Substitutions in a minibinder designed against Alba

A methionine projects from a helix of Alba, a DNA/RNA-binding protein from Thermoproteota, at a site where nonpolar side chains are bordered by asparagines, an arginine and a lysine-bearing loop. An 88-residue helical minibinder is modelled against this surface. All structures and effects on binding described here are computational predictions, not measurements.

Target sequence: MATEQTILVGKKPTTNYVIATVMAFNAGVKKVVLKARGAAISKAVSTAVMVRDRFLPGKVQIKDIKLLSDKVQGQGGRERTVAAIEVVLEMA

Starting binder: PSYEEMSPEEKEAYDAKIGRINTIEILEEILKNENDEKHEEYKEVYELHKIVVESGSPAKYKLLWDTFYNGEKTEGISNSEMKKLLLQ

Predicted complex (target, then binder):
Amino acid sequence: MATEQTILVGKKPTTNYVIATVMAFNAGVKKVVLKARGAAISKAVSTAVMVRDRFLPGKVQIKDIKLLSDKVQGQGGRERTVAAIEVVLEMA
Amino acid sequence: PSYEEMSPEEKEAYDAKIGRINTIEILEEILKNENDEKHEEYKEVYELHKIVVESGSPAKYKLLWDTFYNGEKTEGISNSEMKKLLLQ
């Protein structure tokens, strides 16, 4: 039984990620980690709030928020820094 | 076979199926508020999940997951386009 699910938040509508998160919890997952970089960070935050407040009220906590600097290798081999977030949701 | 007799892979698939059904039930409750500013968006997502659940198809579930939840690979696909893919 999977106890943790990671969801990569990208350019799709926020509702898609909300439903992915709800499906995971409804399937018995205990912990969902929303990961996002750059422009997708706002959507990860919106997803977490909608799950906690609208879709699963009283059932889910936002347990941790990690702000990260990710390193990616660009053209020519040079490292670049990209802002990232991990939002940890857990069943209450 | 009963849940206890299922393999780990069978249990995971069963739990995912139950999760999709329970998610539909939540969407049905949310859709009772016809004045919700996002009502039409939720209705579109609900219709996608109904198609997958009614099909009983693991392949359609995988298609929905890969298209809906993999944020980096399916840029630009709309709910309408997803619906067409699921109805094929």
């Amino acid at each position: 039984m999977a106890t943790e699910q990671t969801i990569l938040v990208g350019k799709k509508p926020t509702t898609n990620y909300v439903i992915a998160t709800v499906m995971a919890f409804n399937a018995g997952v205990k912990k969902v980690v929303l990961k996002a970089r750059g422009a997708a960070i706002s959507k990860a935050v919106s997803t977490a709030v909608m799950v906690r407040d609208r879709f699963l009220p009283g059932k889910v906590q936002i347990k941790d928020i990690k702000l990260l600097s990710d390193k990616v290798q660009g053209q020519g081999g040079r490292e670049r820094t990209v802002a990232a977030i991990e939002v940890v949701l857990e069943m209450a | 076979p009963s849940y206890e007799e299922m393999s780990p892979e069978e249990k995971e698939a069963y739990d995912a199926k139950i999760g999709r059904i329970n998610t539909i039930e939540i969407l049905e409750e949310i859709l009772k508020n016809e004045n919700d500013e996002k009502h039409e968006e939720y209705k579109e997502v609900y219709e996608l999940h109904k198609i997958v659940v009614e099909s009983g198809s693991p392949a359609k579930y995988k298609l929905l997951w890969d298209t809906f939840y993999n944020g980096e690979k399916t840029e630009g696909i709309s709910n309408s386009e997803m619906k067409k893919l699921l109805l094929q």

Each mutant carries one substitution in the binder and is compared with the parent, the best design up to that point.

(1) Asn22 to Lys alters a helix 1 residue that rests against Alba's Asn26. The modelled interaction gets much stronger, and this mutant becomes the parent. Lysine keeps the same partner, while binder Thr23 gains contact with target Ile19. The helix may settle more favorably, though these small changes hardly explain so large a gain.

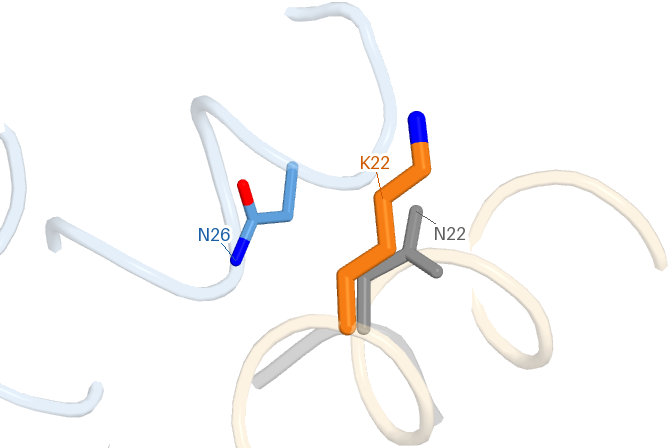
Asn22 to Lys beside Alba's Asn26, with the old side chain gray, the new one orange and the target residue blue. These views use one predicted model apiece and draw its polar contacts as dashes; a bond that most other predictions lack is treated as absent in the text.

(2) Phe68 to Glu replaces a helix 3 ring lying against target Asn16. The substitution is predicted to diminish binding greatly. Glutamate meets Alba's Leu8 and forms a salt bridge with its Lys35, but the binder shifts and its Thr23 loses a hydrogen bond to target Asn26. The new charge pair apparently cannot compensate for the missing ring.

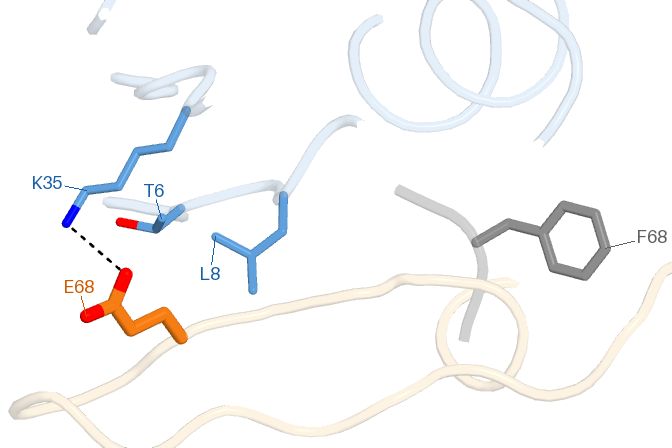
Phe68 to Glu with target Thr6, Leu8 and Lys35, the old binder superimposed on the new pose.

(3) Ile18 to Phe enlarges a helix 1 side chain that only grazes target Asn26. The predicted effect is harmful. The ring remains just as peripheral, so the contacts offer no explanation.

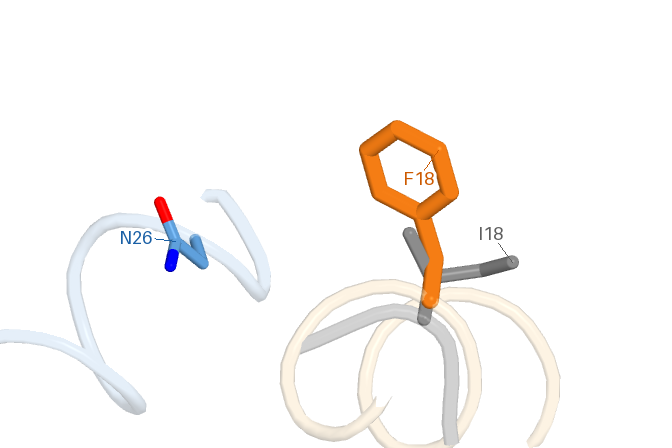
Ile18 to Phe near target Asn26.

(4) Thr23 to Ile changes a helix 1 residue that touches Alba's Ile19, Val22 and Met23 and hydrogen-bonds to its Asn26. The modelled interaction becomes far weaker. Isoleucine retains only the contacts with Ile19 and Val22. It is branched like threonine but has no hydroxyl, which suggests that the hydrogen bond matters.

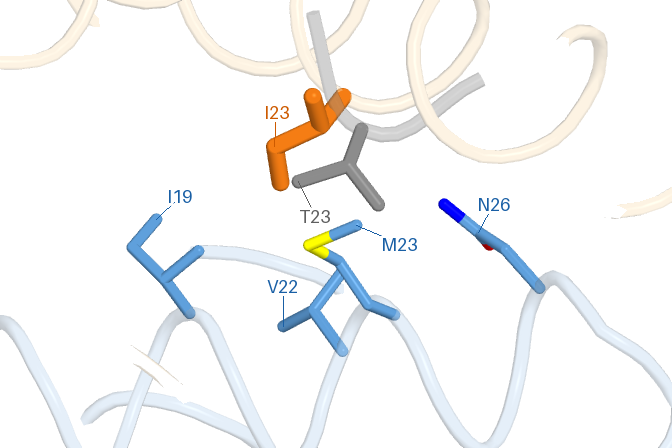
Thr23 to Ile among target Ile19, Val22, Met23 and Asn26.

(5) Lys73 to Ala shortens a loop residue linked to target Lys12 by a backbone hydrogen bond. Predicted binding is essentially unchanged, and the parent is retained. Alanine makes no persistent contact with Alba, so this position probably contributes little.

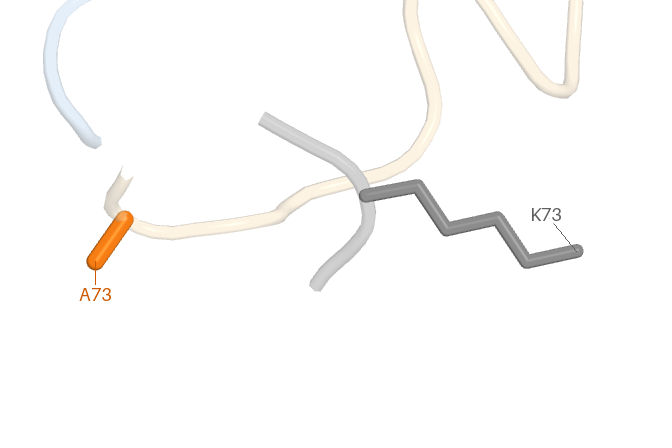
Lys73 to Ala, with the old binder overlaid on the new pose and no target residue near enough to draw.

(6) Thr23 to Asn puts an amide in place of the threonine that bridges target Asn26 and the adjacent nonpolar patch. This is predicted to be very harmful. Asparagine still bonds to Asn26, but loses Alba's Ile19, Val22 and Met23, and the binder moves. Taken with the isoleucine mutant, this suggests that threonine suits the spot by combining a polar group with a compact, branched shape.

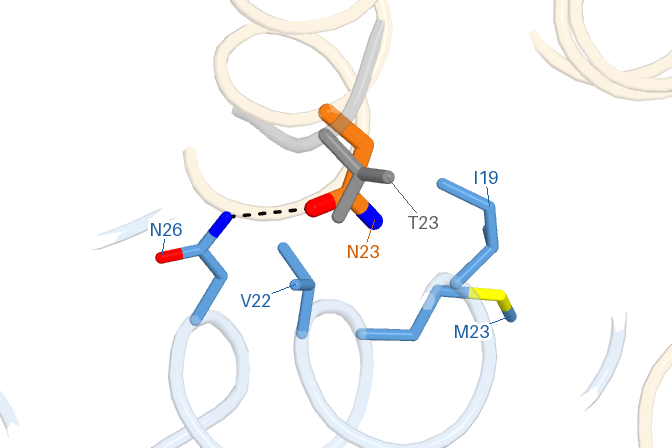
Thr23 to Asn with target Ile19, Val22, Met23 and Asn26.

(7) Tyr42 to Pro removes a helix 2 side chain that contacts Alba's Thr15, Met50 and Phe55 and hydrogen-bonds to its Arg54. Computed binding falls sharply. Proline has no lasting partner on the target, and the binder repositions. Both the loss of the ring and proline's tendency to disrupt helices may contribute.

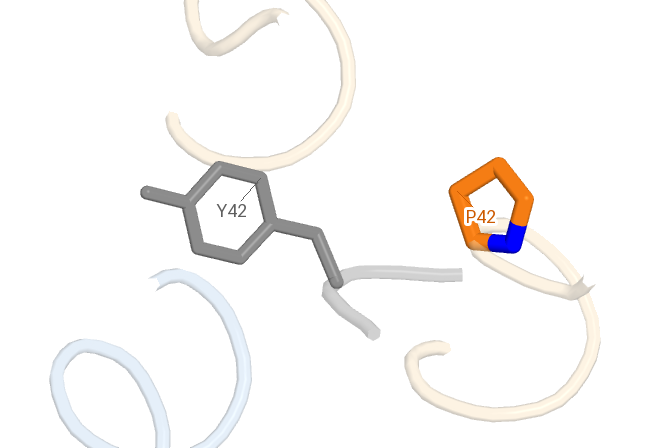
Tyr42 to Pro, with the old binder fitted to the new pose and no target residue within drawing range.

(8) Leu27 to Tyr introduces an aromatic ring where helix 1 meets target Ile19 and Phe55. The modelled interaction gets weaker. Tyrosine reaches both partners, while binder Lys38 loses target Met50. A poorer fit of the bulkier group is plausible, but the contacts do not establish it.

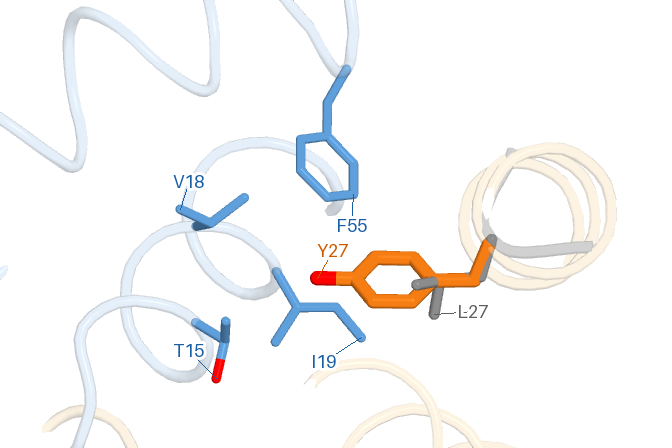
Leu27 to Tyr beside target Thr15, Val18, Ile19 and Phe55.

(9) Thr67 to Tyr modifies a helix 3 residue that has a backbone hydrogen bond with target Lys12. The substitution is predicted to boost binding and is carried forward. Tyrosine lies against Lys12, probably using its ring to cover the lysine's hydrocarbon stretch. Binder Glu41, Phe68 and Tyr69 also gain contacts with Alba's Pro13, Ala20 and Gln5, respectively.

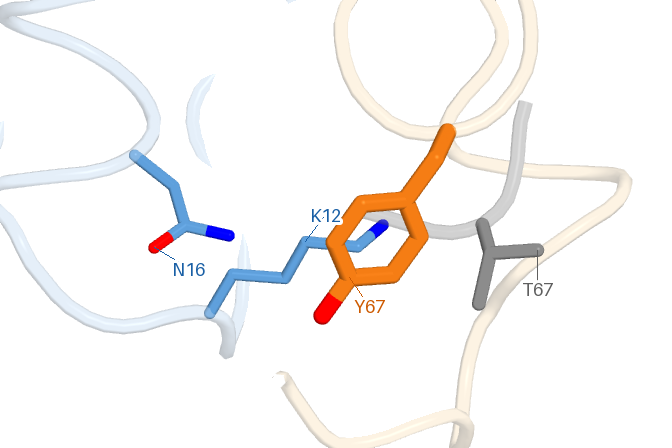
Thr67 to Tyr with target Lys12 and Asn16.

(10) Asp36 to Glu lengthens a loop residue that forms a salt bridge with target Arg54. The predicted effect is severely harmful. The mutant cannot be placed reliably on Alba, leaving its contacts uncertain. Since the charge is conserved, aspartate's shorter reach or its influence on loop shape may be what matters.

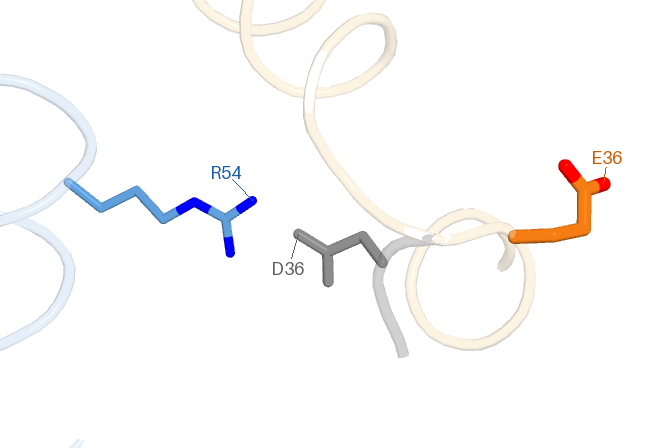
Asp36 to Glu near target Arg54, the mutant superimposed on the earlier design's pose.

(11) Asn79 to Ser trims a helix 4 side chain hydrogen-bonded to target Asn16. Binding is expected to diminish. Serine, likely too short to span the gap, makes no regular contact with Alba, and helix 2 loses some of its contacts with target Pro13 and Thr15.

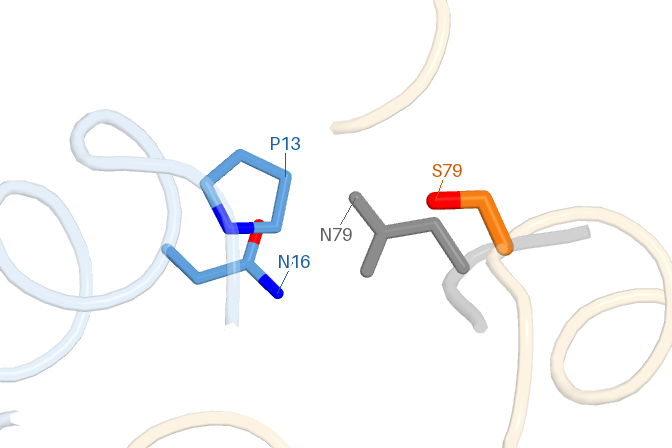
Asn79 to Ser with target Pro13 and Asn16.

(12) Glu41 to Met replaces a helix 2 residue that touches Alba's Pro13 and Thr15 and hydrogen-bonds to both the backbone and side chain of the latter. A much weaker modelled interaction results. Methionine still touches Thr15 but makes neither bond, suggesting that the carboxylate serves as a polar anchor.

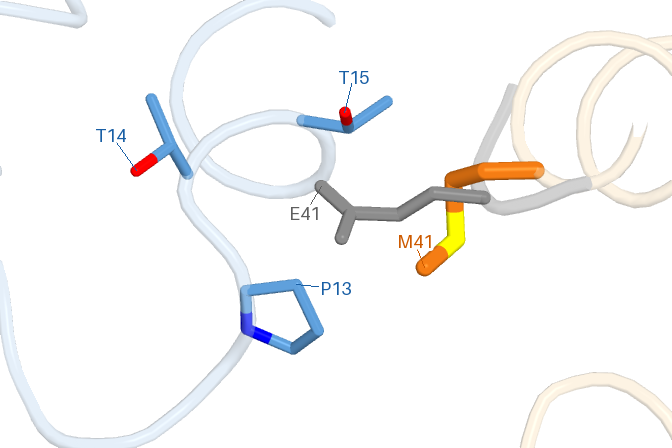
Glu41 to Met beside target Pro13, Thr14 and Thr15.

(13) Ile77 to Gln adds polarity at a loop position that just brushes target Lys12. This is predicted to be harmful. Glutamine stays equally marginal, and binder Tyr67 and Phe68 even gain contacts, so the interface does not reveal the cause.

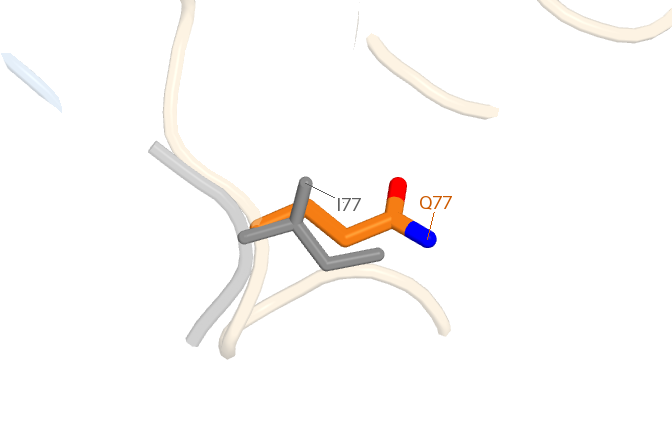
Ile77 to Gln, with no target residue close enough to show.

(14) Leu27 to Val shrinks the helix 1 side chain that sits against target Ile19 in the current parent. Predicted binding drops steeply. Valine scarcely reaches Alba's Ile19 or Phe55, and probably leaves this nonpolar patch poorly filled.

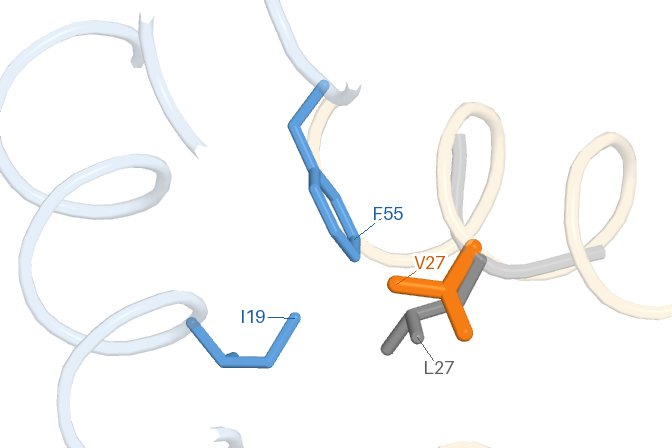
Leu27 to Val with target Ile19 and Phe55.

(15) Tyr69 to Val removes a helix 3 ring that contacts Alba's Gln5, Ile7, Ala20 and Met23, along with a hydrogen bond to the Ala20 backbone. The substitution is predicted to be helpful, and the mutant becomes the parent. Valine still touches Gln5, Ala20 and Met23. Binder Leu64 and Trp65 now reach target Met23, and Trp65 also meets target Ala24, although helix 1 gives up some packing. The smaller side chain may let helix 3 sit closer.

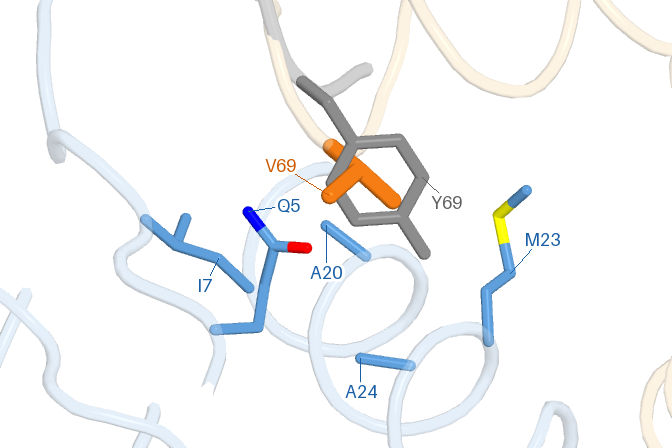
Tyr69 to Val among target Gln5, Ile7, Ala20, Met23 and Ala24.

(16) Leu27 to Ala cuts the leucine facing target Ile19 down to a methyl group. The modelled interaction weakens greatly. Alanine touches Alba's Phe55 instead, while binder Ile26 and Ile30 lose that ring. As tyrosine and valine also fare worse, leucine seems to offer the best size and shape of those tried.

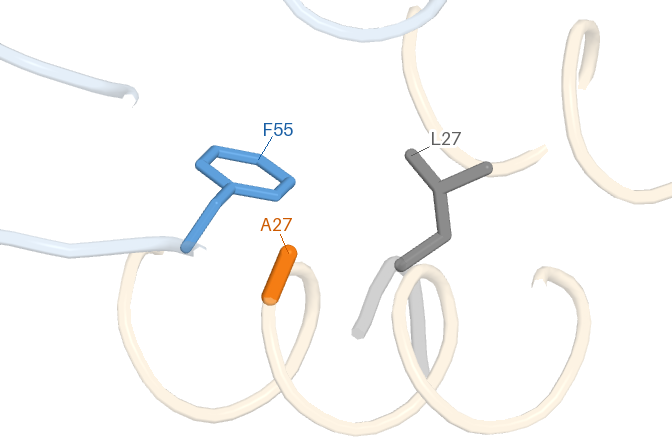
Leu27 to Ala near target Phe55, the old binder overlaid on the new pose.

The best design is mutant 15, which combines Asn22 to Lys, Thr67 to Tyr and Tyr69 to Val. Its interface is modelled with confidence, and its predicted binding is far stronger than that of the starting binder.

Final binder: PSYEEMSPEEKEAYDAKIGRIKTIEILEEILKNENDEKHEEYKEVYELHKIVVESGSPAKYKLLWDYFVNGEKTEGISNSEMKKLLLQ

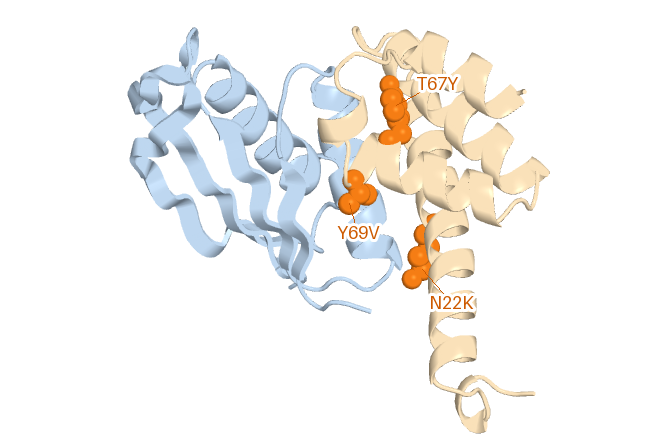
The final complex, with Alba pale blue, the binder pale orange and side chains that differ from the start as orange spheres.

Against Alba, the predictions favor closely fitted nonpolar coverage of target Ile19, Met23 and Phe55. The binder supplies this through a medium-sized aliphatic residue at 27, aromatic rings at 42 and 68, and a compact valine at 69, supported by Ile26, Ile30, Leu64 and Trp65. At the edges, they favor lysine at binder position 22 and tyrosine at 67, the latter against target Lys12.

They also favor polar groups of particular reach: binder Thr23, Asp36, Glu41 and Asn79 pair with Alba's Asn26, Arg54, Thr15 and Asn16, respectively. The changes to avoid in the binder are a negative charge at 68, proline at 42, a larger or smaller residue at 27, and replacement of these polar partners, even by chemically similar side chains.